The target was the molybdopterin synthase sulfur carrier subunit from Candidatus Marsarchaeota group 1.

Target sequence: MKVRVKYFARVKEETSLGEEEFELSSGEKLSELLQRVLQKHPSLKSILLDEKGELKKGYQLFKNGKNSLKDEVLSDGDVVAIIPPVAGG

Starting nanobody, numbered sequentially along the chain: QVQLVESGGGLVQAGGSLRLSCAASGSISNIIMMGWYRQAPGKQRELVATIYLGSYLDYADSVKGRFTISRDNAKNTVYLQMNSLKPEDTAVYYCRHLVDSPPGAREYWGQGTQVTVSS

Predicted complex (target, then binder):
Amino acid sequence: MKVRVKYFARVKEETSLGEEEFELSSGEKLSELLQRVLQKHPSLKSILLDEKGELKKGYQLFKNGKNSLKDEVLSDGDVVAIIPPVAGG
Amino acid sequence: QVQLVESGGGLVQAGGSLRLSCAASGSISNIIMMGWYRQAPGKQRELVATIYLGSYLDYADSVKGRFTISRDNAKNTVYLQMNSLKPEDTAVYYCRHLVDSPPGAREYWGQGTQVTVSS
């Protein structure tokens, strides 16, 4: 199945991409997609993950326009956005 | 610099309708999300409706089927059509925009417009 990832702010700058398509196996989840993103773009680890390996405070994963608070299963054609933290003024 | 200004609030009887508007005072590009939030006295601010990436719509369960979010890109205006209003919809309604503004995102809030629904 194919899933599209949207990049913004520092992630967009680091990858030089506004979006990217990934080929996934059936039943893969958001966490597995994030691993594929980090495998392809290793420099994103220090941008996205804290020292415990969890998504840094302020970053959010949205699936099809909805903030994903759980590790949801992905479907063909899903659009996932890595939403950057709100910068001060 | 962008300022958001809400309008269209007021007093309405239960079962009635109101249409809220949110206008930006300047040009906005690279919008990630536009939305409406509300806060009733003594409660936390809650999501009402959003337009995400220009095309994905999300609604709170309590307003699904009654409220419709829409936008006019030519004017950078977002609307909330509120039908079948209930007293529990009474709140201050806030417009929010989230904009891609490297190195992060920039958040804009309006000052709010009061909606009061009488029984």

Every structure and binding outcome here was computed rather than measured.

## Mutant 1: position 56

The first swap was tyrosine 56 to histidine, in CDR2, where the old ring lay against the target's Asn64, Gly65 and Val79. The prediction was essentially unchanged, and the starting design remained the template. The smaller ring lost Gly65 but still reached the other residues, which apparently sufficed.

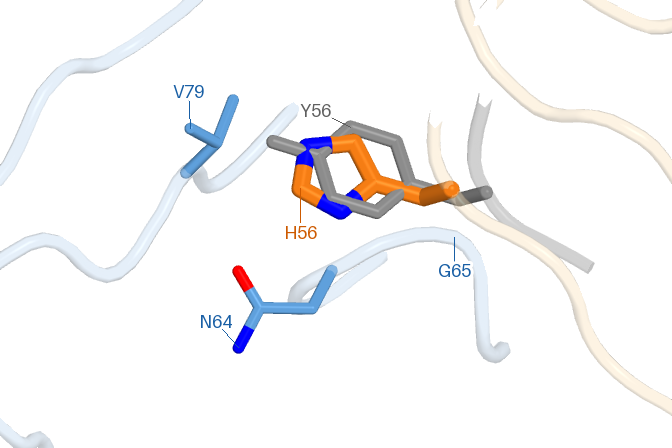
Tyrosine 56 to histidine beside Asn64, Gly65 and Val79, with the old side chain gray, the new one orange and target residues blue. The close-ups each come from a single predicted structure, whose polar contacts are dashed; the text goes by what most predictions agree on, which may be fewer bonds.

## Mutant 2: positions 58 and 105

Aspartate 58 to tryptophan was paired with alanine 105 to tryptophan. Asp58 had touched the target's Lys66, while Ala105, in CDR3, made backbone hydrogen bonds with its Pro85 and Ala87. The pair underperformed in silico and could not be reliably placed. Bulk at 105 may have disturbed that close backbone pairing, though either swap could have been responsible.

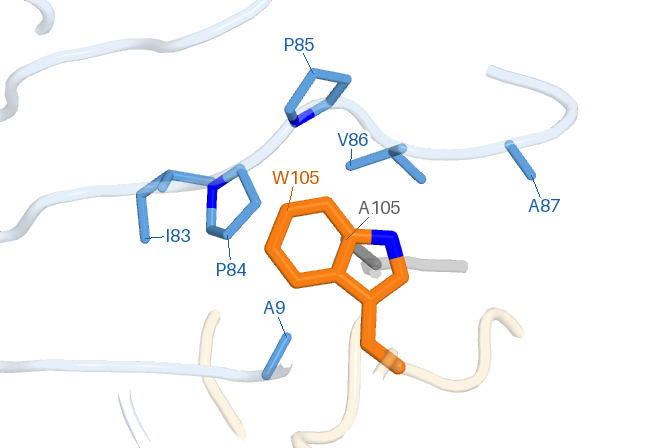
Alanine 105 to tryptophan near the target's Pro85, Val86 and Ala87.

## Mutant 3: positions 32 and 105

Next came isoleucine 32 to threonine and alanine 105 to tyrosine. Ile32, in CDR1, had rested on the target's Phe8, and Ala105 paired with the target's backbone. This mutant came out behind in the prediction, with an uncertain binding mode. A second aromatic at 105 reinforced the suspicion of crowding, but threonine also offered Phe8 less hydrophobic surface.

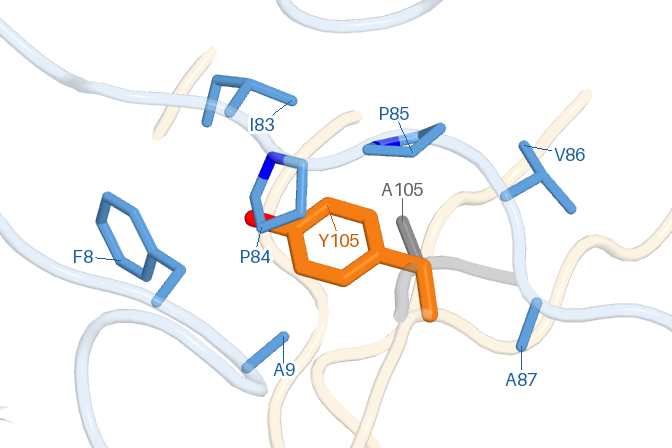
Alanine 105 to tyrosine near the target's Phe8, Pro85 and Ala87.

## Mutant 4: positions 52, 103 and 107

This mutant combined tyrosine 52 to arginine, proline 103 to isoleucine and glutamate 107 to glycine. On the target, Tyr52 had covered Phe62, Gly65, Ala81 and Ile83, Pro103 grazed Ala9 and Arg10, and Glu107 met Val86. The combination was computed to be roughly neutral.

Arg52 kept only Phe62 and Gly65, and the other new residues made little contact. The binder's Leu53 traded target Lys6 for Ala81, while its Pro102 left Ala9 and gained a backbone hydrogen bond with Arg10. Gains may have offset losses.

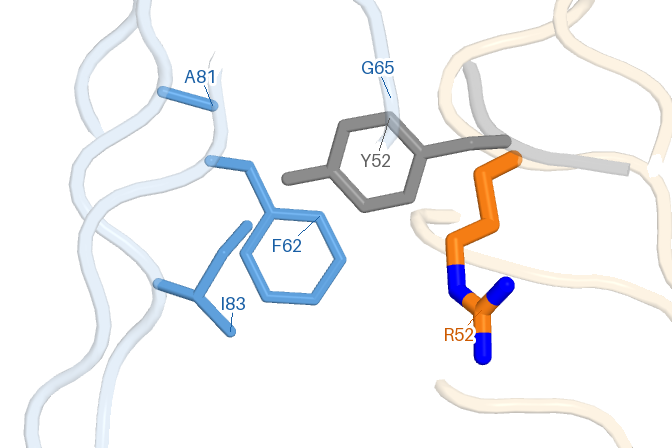
Tyrosine 52 to arginine beside the target's Phe62, Gly65, Ala81 and Ile83.

## Mutant 5: position 104

The lone swap was glycine 104 to proline, at a residue that brushed the target's Ala9, Pro84 and Pro85. It was computed to be unfavorable, and no dependable complex emerged. Proline restricts the backbone and removes its amide hydrogen, which may have distorted the loop just before the binder's Ala105.

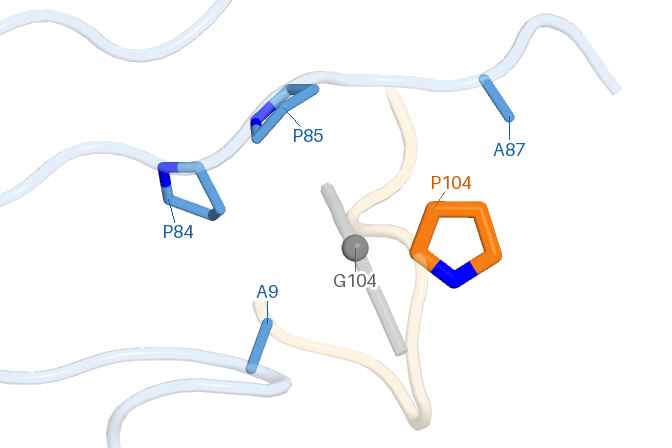
Glycine 104 to proline near the target's Ala9, Pro84, Pro85 and Ala87.

## Mutant 6: positions 56 and 103

Tyrosine 56 to phenylalanine accompanied proline 103 to tyrosine. Tyr56 had contacted the target's Asn64, Gly65 and Val79, whereas Pro103 only skimmed Ala9 and Arg10. The pair came out ahead in the prediction and became the template.

Phe56 kept the same partners, Tyr103 grazed target Ala87, and the binder's Pro102 lost Ala9. A less polar ring may have suited Val79, or replacing proline may have relaxed CDR3. The contacts did not settle it.

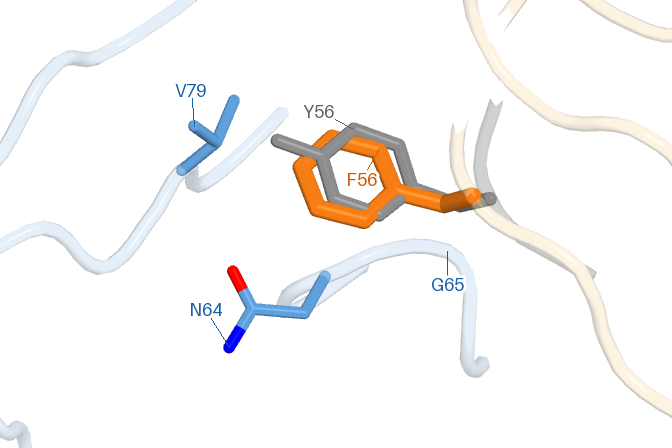
Tyrosine 56 to phenylalanine beside the target's Asn64, Gly65 and Val79.

## Mutant 7: positions 56, 103 and 106

Here the swaps were phenylalanine 56 to tryptophan, tyrosine 103 to phenylalanine and arginine 106 to phenylalanine. Phe56 had met the target's Asn64, Gly65 and Val79, while the other two hardly reached its C-terminal tail. The mutant performed on a par with the template in silico.

Trp56 extended to target Phe62 and Ala81, Phe106 settled against Ala87, and Phe103 stayed peripheral. The binder's Ile32 gained Pro84, but its Tyr52 lost Gly65. There seemed to be room for larger rings, without a net benefit.

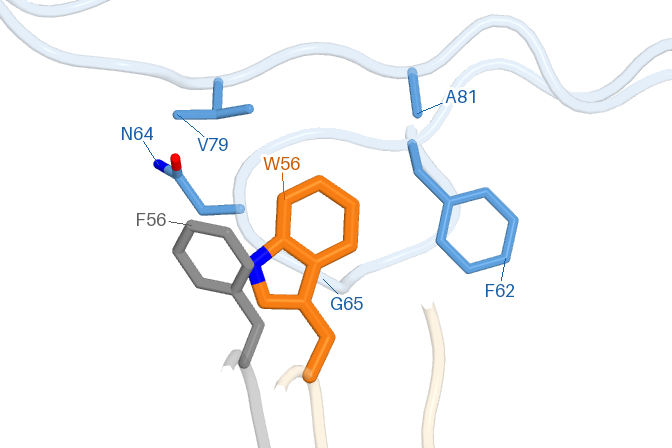
Phenylalanine 56 to tryptophan among the target's Phe62, Asn64, Gly65, Val79 and Ala81.

## Mutant 8: position 52

Tyrosine 52 to phenylalanine altered the ring covering the target's Phe62, Gly65, Ala81 and Ile83. It outperformed the template in silico and was carried forward. The contacts stayed the same and only the hydroxyl was gone, so this largely nonpolar patch probably preferred a ring with no polar group to bury.

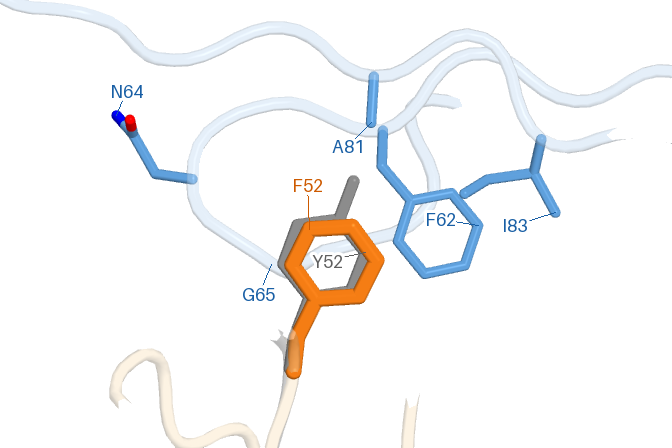
Tyrosine 52 to phenylalanine against the target's Phe62, Gly65, Ala81 and Ile83.

## Mutant 9: positions 32, 100 and 102

Isoleucine 32 to tryptophan, aspartate 100 to tyrosine and proline 102 to isoleucine went in together. Ile32 and Asp100 had both touched the target's Phe8, and Pro102 its Glu13. Asp100 also made a hydrogen bond to the Ala9 backbone and a salt bridge with Lys12.

The mutant came out far behind in the prediction, without a trustworthy pose. Losing the carboxylate was a plausible cause, as was crowding Phe8 with two large rings.

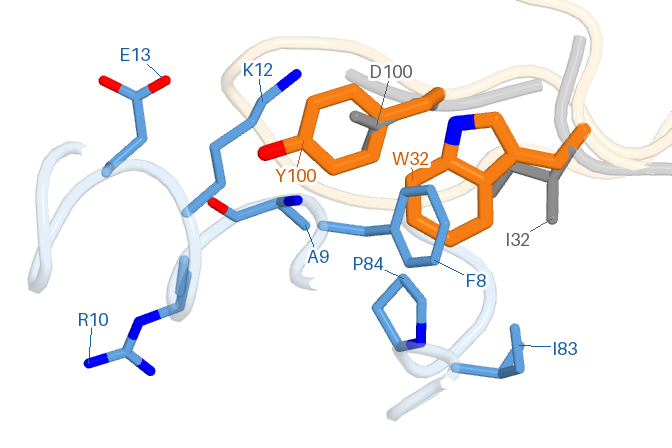
Aspartate 100 to tyrosine and isoleucine 32 to tryptophan, overlaid on the template's pose near target Phe8, Ala9 and Lys12.

## Mutant 10: position 101

Serine 101 to glycine removed a side chain from a residue that scarcely reached the target's Ala9. The computed outcome was about the same, so serine stayed. Glycine kept that marginal contact, suggesting the side chain contributed little.

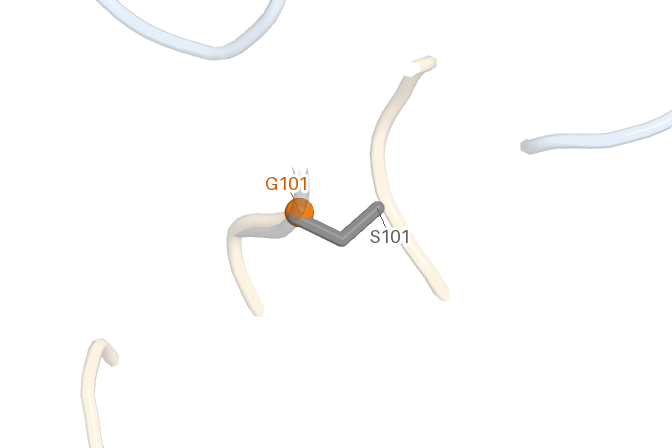
Serine 101 to glycine, with no target residue close enough to draw.

## Mutant 11: positions 55, 58 and 106

This set comprised serine 55 to glutamate, aspartate 58 to asparagine and arginine 106 to leucine. In the template, Asp58 touched the target's Lys66, and the other two had no consistent partner. The set was computed to be favorable and became the new template.

Glu55 formed a salt bridge with target Arg4, and Leu106 brushed Ala87. Asn58 kept Lys66 and added a hydrogen bond to the Gly65 backbone, plausibly because its amide can donate a hydrogen where a carboxylate cannot. Both polar additions could have helped, but neither was tested alone.

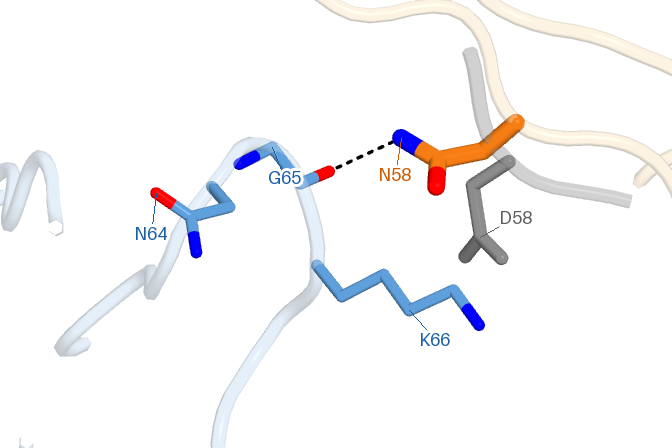
Aspartate 58 to asparagine beside the target's Asn64, Gly65 and Lys66.

## Mutant 12: positions 52, 55 and 56

CDR2 received phenylalanine 52 to lysine, glutamate 55 to aspartate and phenylalanine 56 to methionine. The old residues had engaged, respectively, the target's Phe62 patch, Arg4, and Asn64 with Val79. The mutant underperformed badly in silico, and its placement was unreliable.

Charge at 52 was an incomplete explanation, since arginine had been tolerated in mutant 4. Losing both rings while shortening the acid's reach may have been too much at once.

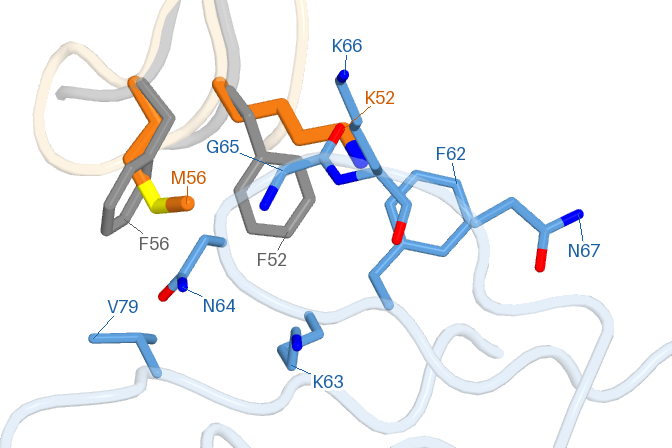
Phenylalanine 52 to lysine and phenylalanine 56 to methionine, overlaid on the template's pose near target Phe62, Asn64 and Val79.

## Mutant 13: positions 98 and 104

Leucine 98 to isoleucine joined glycine 104 to alanine. Both old residues had made only glancing contacts, Leu98 with the target's Ile83 and Val86, and Gly104 with Ala9, Pro84, Pro85 and Ala87. The prediction came out level, and neither swap was kept.

Ile98 had no lasting partner and Ala104 remained marginal. The binder's Ala105 gained target Pro84 and Val86, and Leu106 gained Gly89, but the Glu55 salt bridge disappeared. Position 104 apparently accepted a methyl group, so proline's earlier trouble probably lay in its ring.

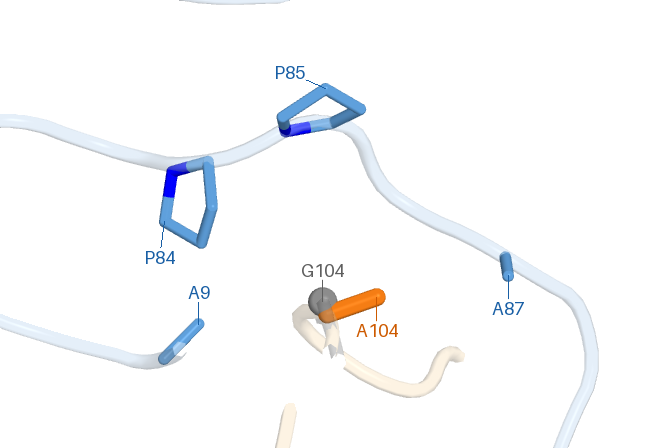
Glycine 104 to alanine near the target's Ala9, Pro84, Pro85 and Ala87.

## Mutant 14: positions 101 and 103

Serine 101 to glycine returned alongside tyrosine 103 to aspartate. Both old residues had skimmed the target's Ala9, and Tyr103 also Ala87. In silico, the mutant roughly matched the template, which stayed. Those light contacts persisted, although the binder's Pro102 lost its hold on target Arg10 and Glu13. Tolerance of so different a residue suggested that the ring at 103 mattered little.

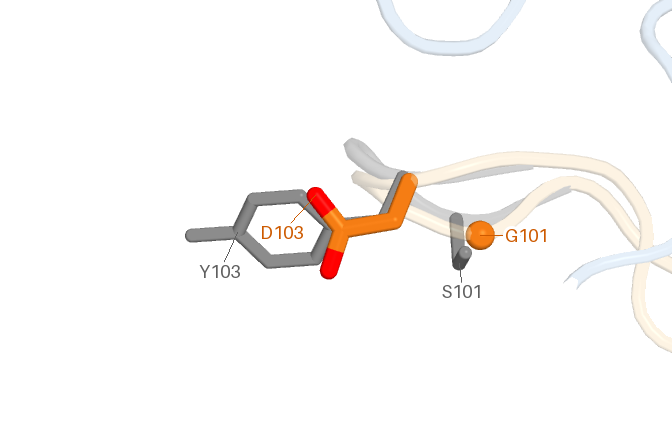
Tyrosine 103 to aspartate and serine 101 to glycine, with no target residue near enough to draw.

## Mutant 15: positions 52, 53 and 100

The swaps were phenylalanine 52 to leucine, leucine 53 to proline and aspartate 100 to glutamate. On the target, Phe52 had covered the Phe62 patch, Leu53 met Lys6 and Phe8, and Asp100 engaged Phe8, Ala9 and Lys12. The result was computed to be strongly unfavorable.

Glu100 preserved the aspartate's interactions, but Leu52 reached only Gly65, and Pro53 had just a backbone hydrogen bond to Lys6. The binder also lost its links to Arg4 and Glu13, and the Gly65 hydrogen bond passed from its Asn58 to Thr50. Minor new contacts with Pro84 and Gly65 did not compensate. Lost hydrophobic coverage in CDR2 seemed the likeliest cause.

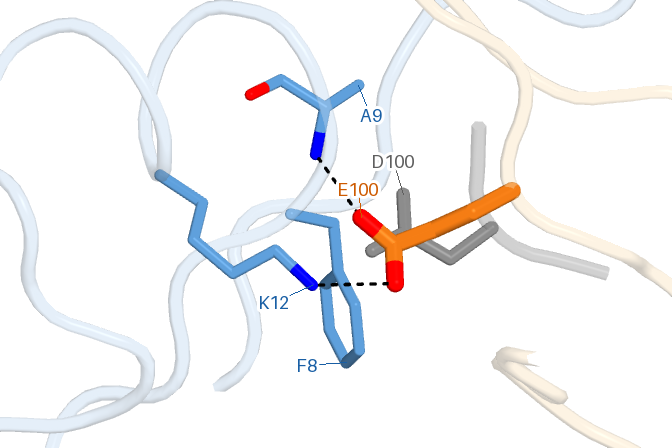
Aspartate 100 to glutamate beside the target's Phe8, Ala9 and Lys12.

## Mutant 16: positions 56 and 100

Phenylalanine 56 to tyrosine was combined with aspartate 100 to tryptophan. Phe56 had touched the target's Asn64 and Val79, and Asp100 its Phe8, Ala9 and Lys12. This pair came out well behind in the prediction, with no credible docking arrangement. Because the starting design had accommodated Tyr56, suspicion fell mainly on Trp100, which was bulky and could not form the salt bridge.

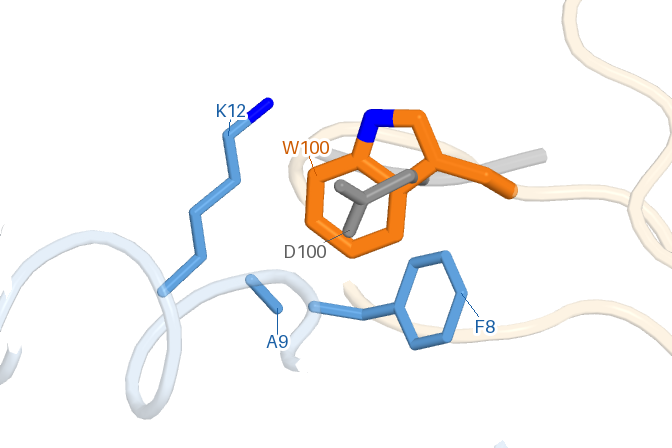
Aspartate 100 to tryptophan near the target's Phe8, Ala9 and Lys12.

## What the predictions favored

Mutant 11 was the best design, carrying Phe52, Glu55, Phe56, Asn58, Tyr103 and Leu106. It came out far ahead of the start in the prediction, with moderate confidence in the modelled interface.

Final sequence: QVQLVESGGGLVQAGGSLRLSCAASGSISNIIMMGWYRQAPGKQRELVATIFLGEFLNYADSVKGRFTISRDNAKNTVYLQMNSLKPEDTAVYYCRHLVDSPYGALEYWGQGTQVTVSS

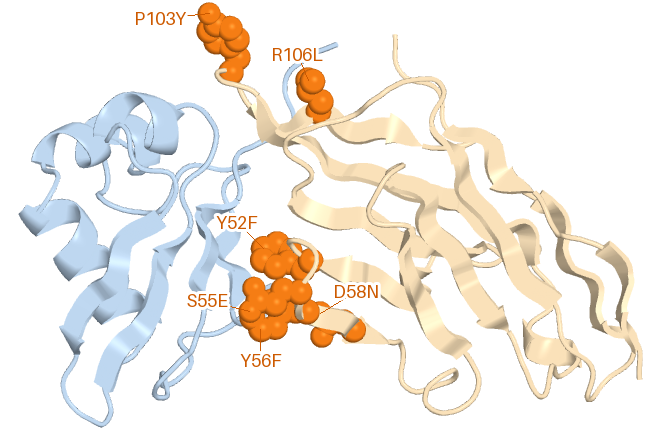
The final complex, with the target pale blue, the binder pale orange and the changed side chains as orange spheres.

The predictions favored a hydrophobic center, with the binder's Phe52 over the target's Phe62, Ala81 and Ile83, Met33 also against Phe62, and Ile32 and Leu53 against Phe8. Phe52 was the only gain isolated by a single swap. Position 56 accepted several rings beside target Val79. At the edges, the best design placed an acid at 55 opposite Arg4 and an amide at 58 beside the Gly65 backbone.

In CDR3, the predictions favored a carboxylate at 100 for the target's Ala9 and Lys12, and a small residue at 105 pairing with the Pro85 and Ala87 backbone. Positions 101, 103 and 106 were permissive. The choices to avoid were proline at 104 and, judging only from combined swaps, aromatics at 100 or 105 and stripping the hydrophobic cover from CDR2.